# Fitting a nanobody to an ictacalcin-like protein

The surface this nanobody covers is a largely hydrophobic patch, formed by helices and a connecting loop of an ictacalcin-like protein from Clupeocephala. All structures and binding effects here, however plausible, are computed rather than measured.

Target: MSLMSAMATLIKIFDDYAGKDGDASTLSNSEVKALLKKEFGAKCETASEKAQCDKMFADLDANGDGKVDFTEFVTLVAALTSLIKGSM

Starting nanobody: EVQLQASGGGLVQAGGSLRLSCAASRSISEVIRAGWYRQAPGKQRELVASIIPFGIKIYPDSVKGRFAISRDNAENTVYLQMNSLKPEDTAVYYCNTRDRSGNDFWGQGTQVTVSS

Predicted starting complex, target first:
Amino acid sequence: MSLMSAMATLIKIFDDYAGKDGDASTLSNSEVKALLKKEFGAKCETASEKAQCDKMFADLDANGDGKVDFTEFVTLVAALTSLIKGSM
Amino acid sequence: EVQLQASGGGLVQAGGSLRLSCAASRSISEVIRAGWYRQAPGKQRELVASIIPFGIKIYPDSVKGRFAISRDNAENTVYLQMNSLKPEDTAVYYCNTRDRSGNDFWGQGTQVTVSS
């Protein structure tokens, strides 16, 4: 596996989820949750889980427009990757 | 300071199940990681299960599909459900939490022994 291959996969995953609600350059709140659920097994179903997910989405959505662009998505992936690495 | 108390270990036949509990002395709602590790005699401590934000769970291949980590913030407790136990699962099991400042807290171990 190469680093270029890993980055290409990251781009492809973002593109696969982006734009289902009509904006192909960003992820909506629901698209981010779908991505996290599918790719990471994340849970955003109970009231407590939804609150945590909404807080994280709000932190990523720096301009408050309800959308997450590719750069913000990569920031999330980096944070999660750091936590996963720290478990090992 | 967080104190962690692990319990639920014991002797079990191969193929059996155990549930470990890790009770915390303070709220765990703000920890960024909670996990279970194990150490067999003469071996290094290894990850068994971890839970990070969004409820994302991490398992090594050796236990994936057999073990399940969960946490209950209202009870300040982290659980490890262990199914289909094998003799190679025999070890002292430790729970761990990490706070937002990066401090790790470890519980006392609980012995799990799986006999054939």

Numbering runs sequentially along each chain, with no antibody scheme. At the start, the binder's CDR2 loop lies against target F40, M56, L80, L83 and I84, while its framework meets target S87. Each variant is made from the best design so far, the incumbent, and compared with it. All changes are in the binder.

## 1. What do I to Y at position 58 and R to K at position 98 do?

The variant outperforms the starting design in silico, and both changes are kept. In CDR2, Y58 retains isoleucine's contact with target I84 and also reaches M88. In CDR3, K98 only grazes target L83, where arginine had no steady contact. The larger ring is the likelier contributor, though the pairing leaves that unproven.

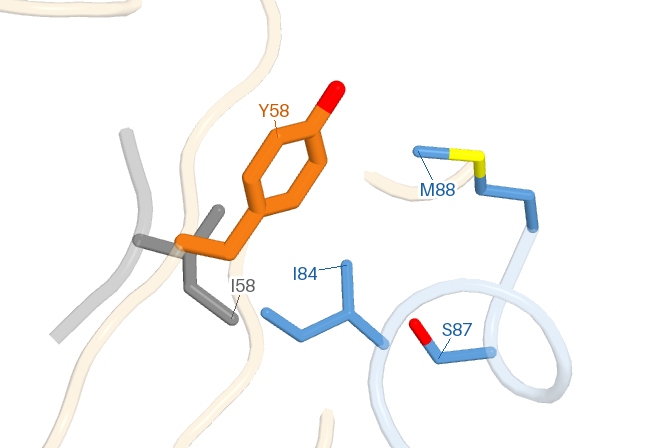
I to Y at position 58 beside target I84, S87 and M88, with the old side chain gray, the new one orange and the target's residues blue. These views use one predicted model apiece and draw its polar contacts as dashes; only those that persist from model to model count as bonds in the text.

## 2. How do I to V at position 32 and P to E at position 53 fare?

Predicted binding is about level, so the incumbent stays. V32 in CDR1 still rests on target L83. E53 keeps proline's contact with target M56 but loses L80 and L83, while binder S50 gains a hydrogen bond to target S87, which may compensate.

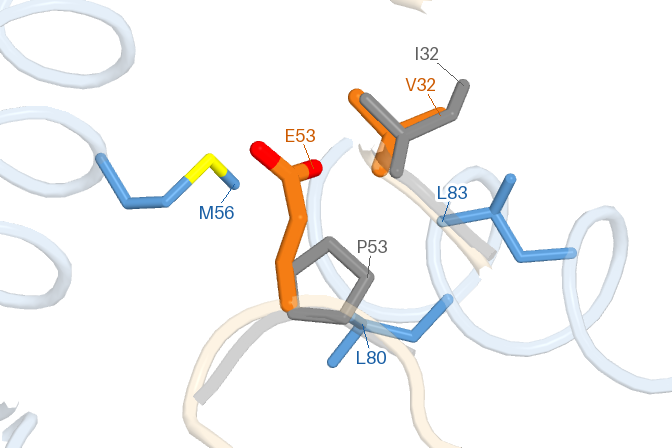
P to E at position 53 and I to V at position 32, with target M56, L80 and L83.

## 3. What follows from I to L at position 52 with K to D at position 98?

The variant underperforms badly in silico, with no reliable placement on the target. Binder I52 nestles against target L80, L83 and I84, whereas K98 is peripheral. Leucine's different branching may fit poorly, but the charge reversal could also matter.

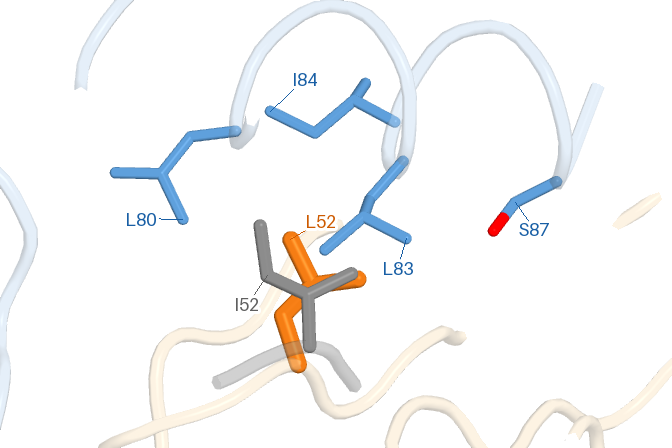
I to L at position 52, with target L80, L83, I84 and S87.

## 4. What about I to M at position 32 with I to L at position 56?

This is a far poorer predicted binder, and its position is uncertain. In the incumbent, I32 touches target L83 and I56 lies against target F40, A42 and L80. Both replacements stay hydrophobic, which points to shape as the problem.

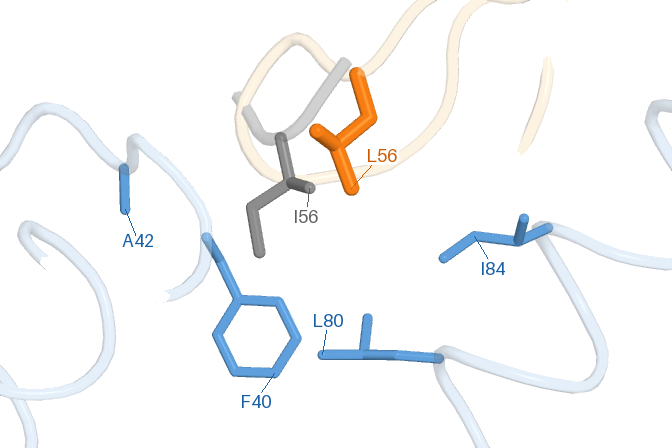
I to L at position 56, with target F40, A42, L80 and I84.

## 5. How does I to L at position 56 fare with K to N at position 98?

Again the variant falls far behind in silico and finds no convincing pose. K98 has little target contact to lose. Leucine at 56 is common to this variant and the previous one, suggesting that the surface around target F40 prefers isoleucine's branching near the backbone.

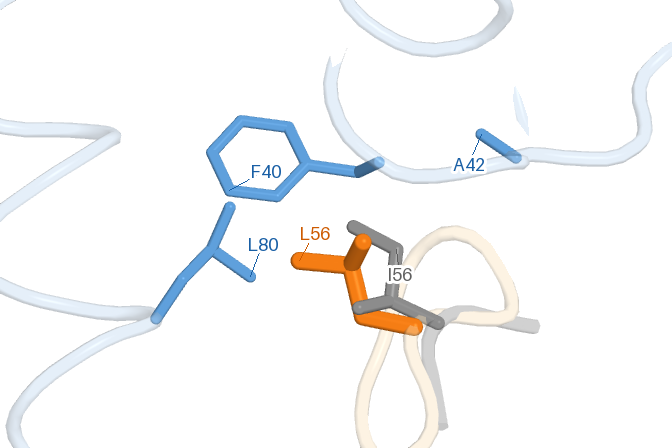
I to L at position 56, laid onto the earlier pose, with target F40, A42 and L80.

## 6. What comes of V to D at position 31 and G to H at position 55?

The pair gives a better predicted binder, which becomes the incumbent. Position 31 in CDR1 has no steady target contact before or after. In CDR2, histidine adds a polar ring against target K43 and E49, where glycine made no lasting contact. That plausibly explains the gain, although D31 may contribute.

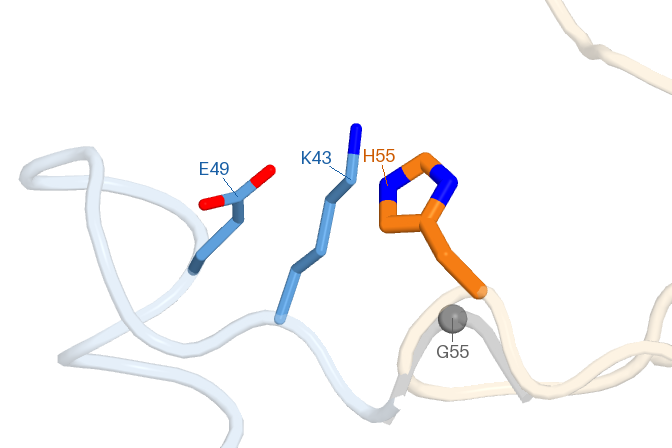
G to H at position 55, with target K43 and E49.

## 7. What does R to S at position 33 do?

It outperforms the incumbent in silico and is carried forward. This CDR1 arginine hydrogen-bonded to the backbone of target G86 and leaned on S87; serine merely brushes L83. Meanwhile, binder E30 gains hydrogen bonds to target S48 and, through its backbone, Q52. Removing the long side chain may let the loop settle differently.

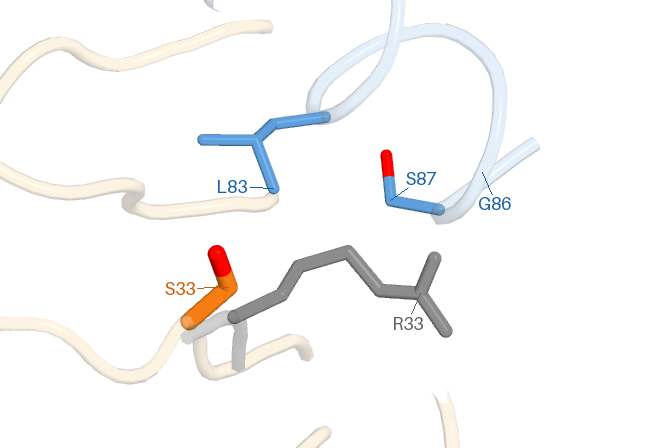
R to S at position 33, with target L83, G86 and S87.

## 8. How do E to L at position 30 and H to D at position 55 fare?

Together they make a much poorer predicted binder. L30 loses glutamate's bonds to target S48 and Q52. D55 still touches target K43, but puts a negative charge near E49, to which histidine was hydrogen-bonded. Both lost bonds and repulsion probably count.

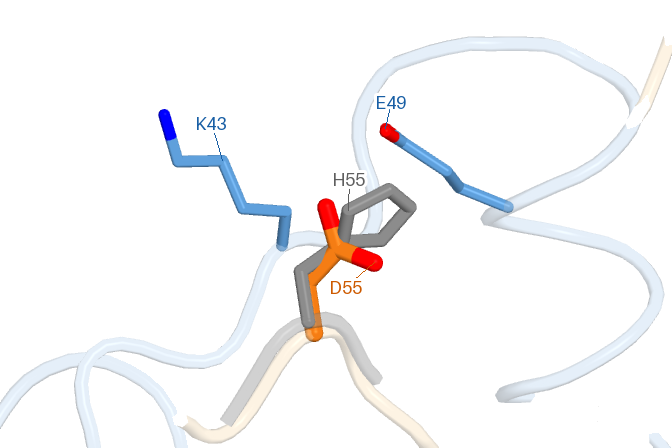
H to D at position 55, with target K43 and E49.

## 9. What happens with E to N at position 30?

The variant underperforms in silico. The shorter, neutral asparagine hydrogen-bonds to target K55 instead of S48 and Q52, and binder F54 loses contact with target L80. The new bond apparently does not cover these losses.

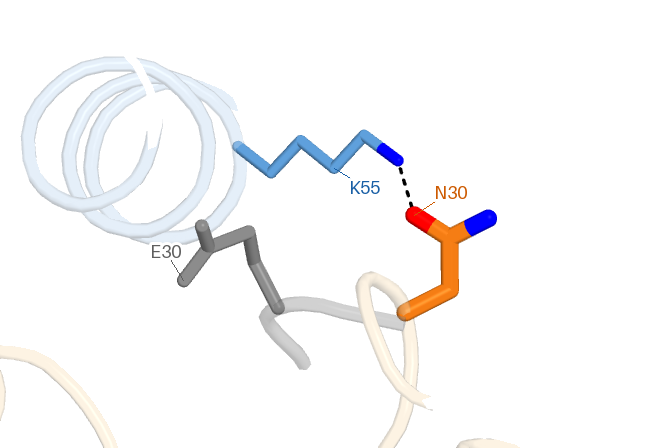
E to N at position 30 near target K55, with the old binder laid onto the new pose.

## 10. What is the effect of D to N at position 31?

The result is a poorer predicted binder. D31 only skims target Q52 and N31 has no steady contact, so direct interactions explain little. Binder E30 and S50 lose their hydrogen bonds to the target, suggesting an indirect effect.

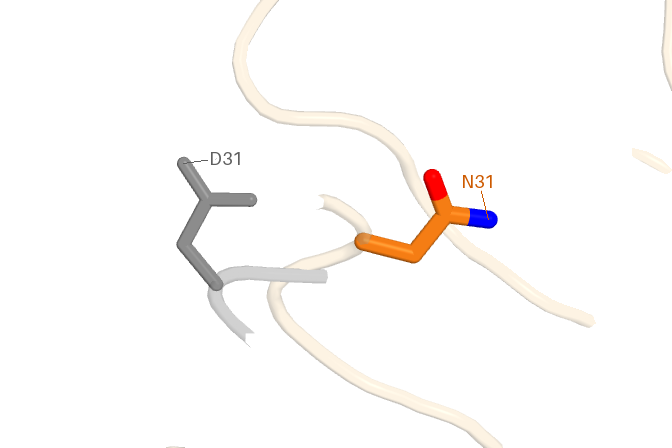
D to N at position 31, with the old binder laid onto the new pose and no target residue close enough to draw.

## 11. What about E to T at position 30 with S to F at position 33?

This combination underperforms in silico. F33 adds packing against target L83 and S87, but T30 gives up glutamate's hydrogen bonds and hardly reaches target Q52. Binder S50 also loses its bond to target S87. Neither change can be blamed alone.

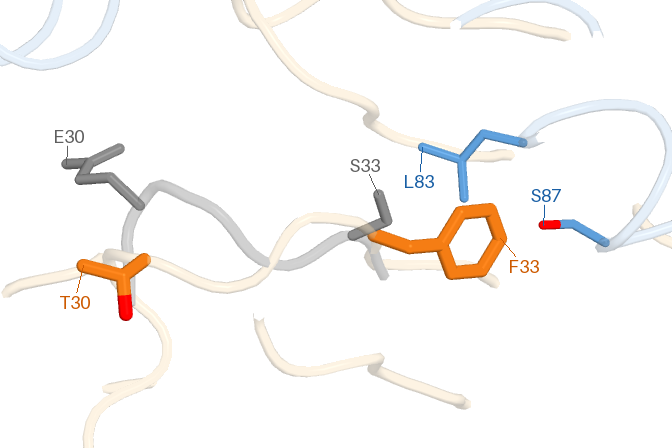
E to T at position 30 and S to F at position 33, with target L83 and S87 and the old binder laid onto the new pose.

## 12. How does P to T at position 53 fare?

It yields a far poorer predicted binder with no dependable pose. Proline rests on target L83 and restricts the CDR2 backbone beside binder F54. Threonine may leave this loop in a less suitable shape.

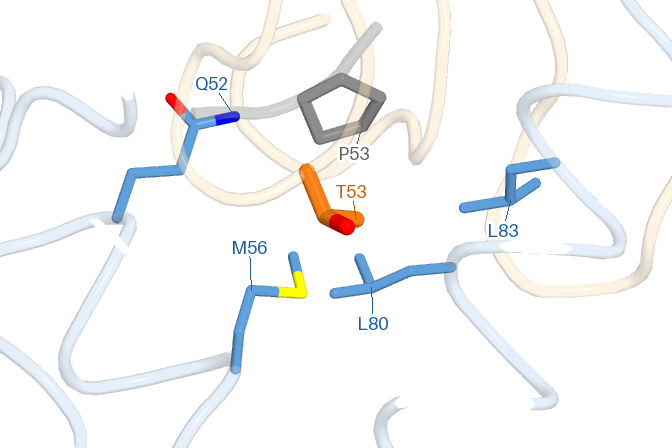
P to T at position 53, with target Q52, M56, L80 and L83.

## 13. And P to G at position 53?

Glycine also underperforms severely in silico, leaving the placement uncertain. It removes the side chain that met target L83 and frees the backbone. Yet glutamate was tolerated here in variant 2, alongside another change and in an earlier incumbent, so rigidity may be only part of the explanation.

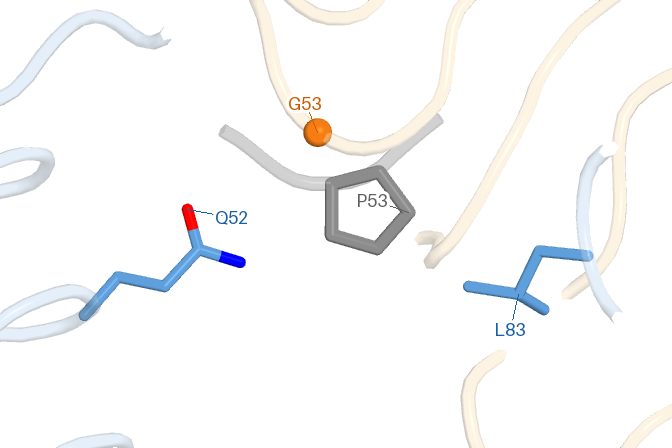
P to G at position 53, laid onto the earlier pose, with target Q52 and L83.

## 14. What does E to D at position 30 do?

The variant is a poorer predicted binder. Aspartate keeps the charge and forms a salt bridge with target K55, but the bonds to S48 and Q52 disappear. As with asparagine, binder F54 loses target L80. Glutamate's length seems to matter.

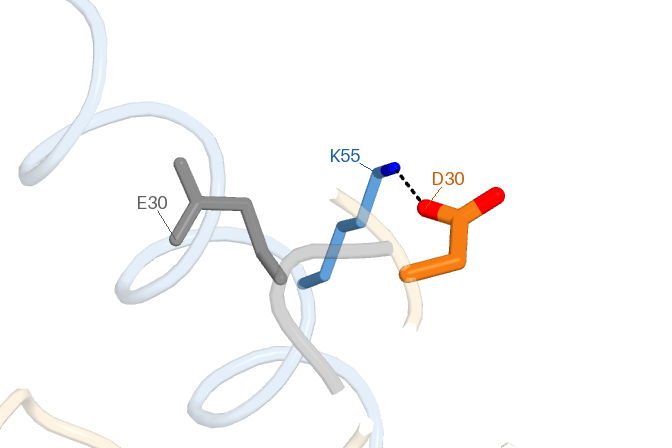
E to D at position 30 near target K55, with the old binder laid onto the new pose.

## 15. What follows from Y to L at position 58?

It underperforms by a wide margin in silico. Leucine holds target I84 but misses M88, and the pose shifts. Binder L47 also loses target M88, and E30 loses its hydrogen bonds. Tyrosine's reach may help seat the whole nanobody.

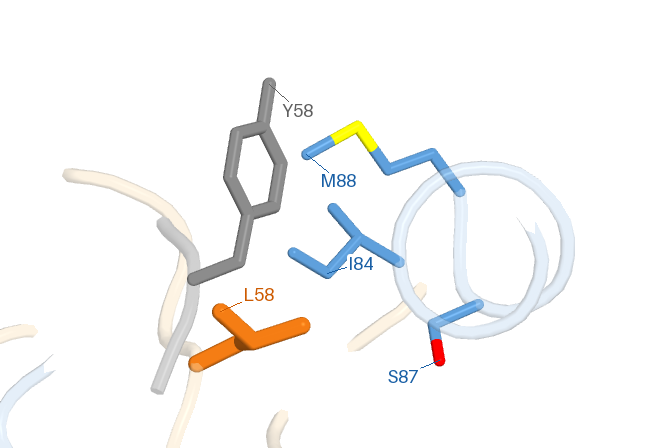
Y to L at position 58, with target I84, S87 and M88.

## 16. What happens with F to Y at position 54?

Adding the hydroxyl gives a poorer predicted binder. F54 sits among target A42, Q52, C53, M56 and L80, with a backbone-to-backbone hydrogen bond to K43. Y54 keeps M56 and L80, but meets K55, hydrogen-bonds to D59 and loses the K43 bond. The hydroxyl seems to draw the ring from its seat.

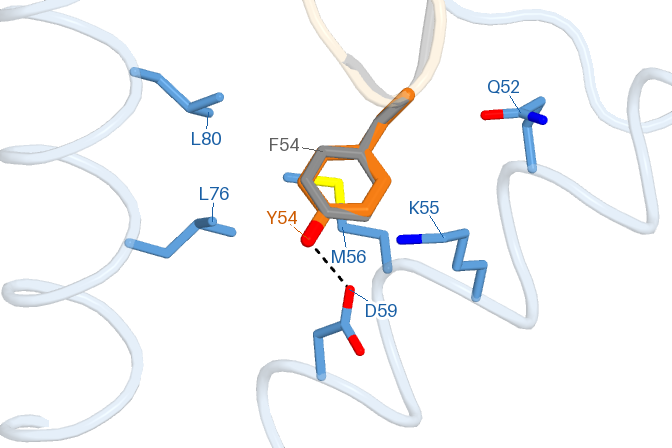
F to Y at position 54, with target Q52, K55, M56, D59, L76 and L80 and the old binder laid onto the new pose.

## 17. How do E to D at position 30 and H to G at position 55 fare?

The variant is a much poorer predicted binder. D30 has no steady target contact, and G55 only grazes target G41, giving up K43 and E49. The drop exceeds that for D30 alone, which supports a role for the histidine.

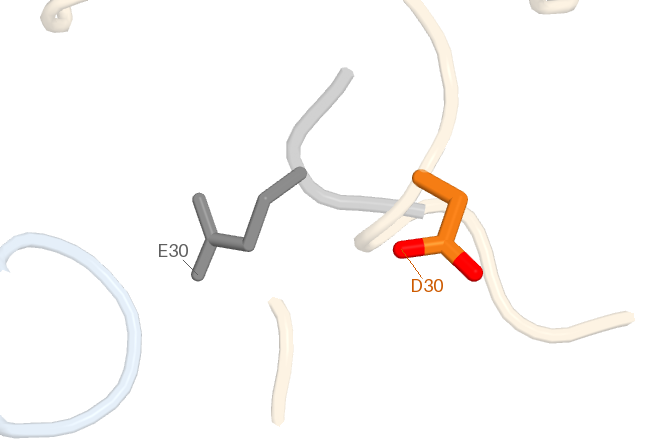
E to D at position 30, with the old binder laid onto the new pose and no target residue close enough to draw.

## 18. What comes of E to W at position 30 with F to M at position 54?

The pair underperforms in silico. W30 forms no lasting target contact in place of glutamate's bonds. Flexible, nonpolar M54 keeps target Q52, C53, M56 and the K43 backbone bond, and reaches L36, but loses A42 and L80. Either change could be responsible.

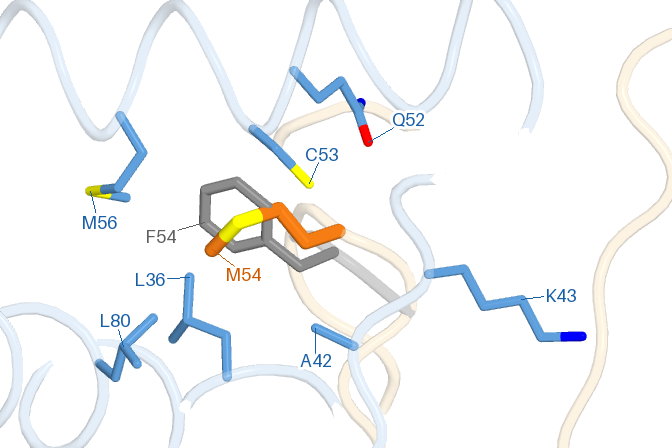
F to M at position 54, with target L36, A42, K43, Q52, C53, M56 and L80.

## 19. What about P to Q at position 53 with F to L at position 54?

This is a far poorer predicted binder, without a trustworthy pose. The changes remove both the proline against target L83 and the ring among target C53, M56 and L80. A looser loop and a smaller anchor may both contribute.

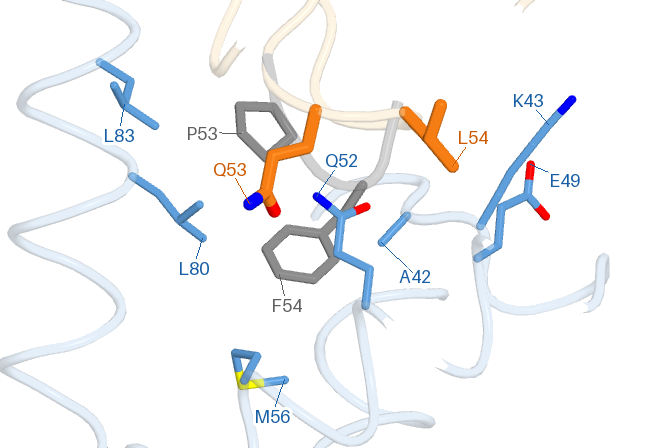
P to Q at position 53 and F to L at position 54, laid onto the earlier pose, with target residues including M56, L80 and L83.

## What this target wants from a binder

The best design is variant 7, carrying D31, S33, H55, Y58 and K98. It far outperforms the start in silico, and its predicted interface is moderately confident.

Final nanobody: EVQLQASGGGLVQAGGSLRLSCAASRSISEDISAGWYRQAPGKQRELVASIIPFHIKYYPDSVKGRFAISRDNAENTVYLQMNSLKPEDTAVYYCNTKDRSGNDFWGQGTQVTVSS

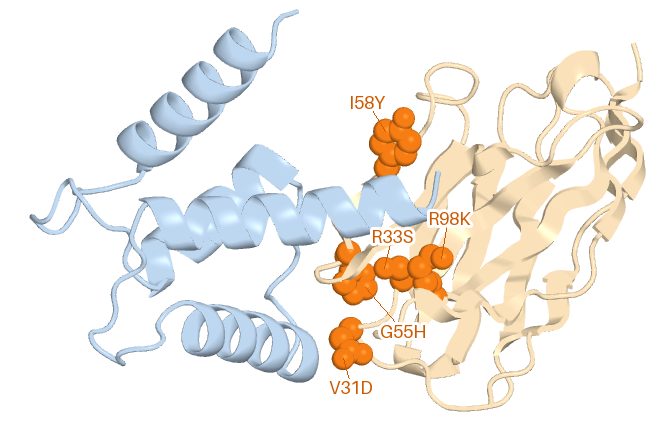
The final complex, with the target pale blue, the binder pale orange and side chains that differ from the start as orange spheres.

The predictions favor a closely fitted hydrophobic CDR2: isoleucine at 52 against target L80, L83 and I84, proline at 53 on L83, phenylalanine at 54 beside C53 and M56, isoleucine at 56 against F40, and tyrosine at 58 spanning I84 and M88. Binder framework residues Y37, L47 and S50 hold the target's end around S87.

At the polar rim, they favor histidine at 55 facing target K43 and E49, and glutamate at 30 reaching target S48 and Q52. A small serine at 33 and aspartate at 31 appear to help indirectly.

They disfavor shortening E30, threonine or glycine at 53, a ring hydroxyl at 54 and leucine at 58. On evidence from paired changes only, they also argue against leucine at 52 or 56 and an acid facing target E49.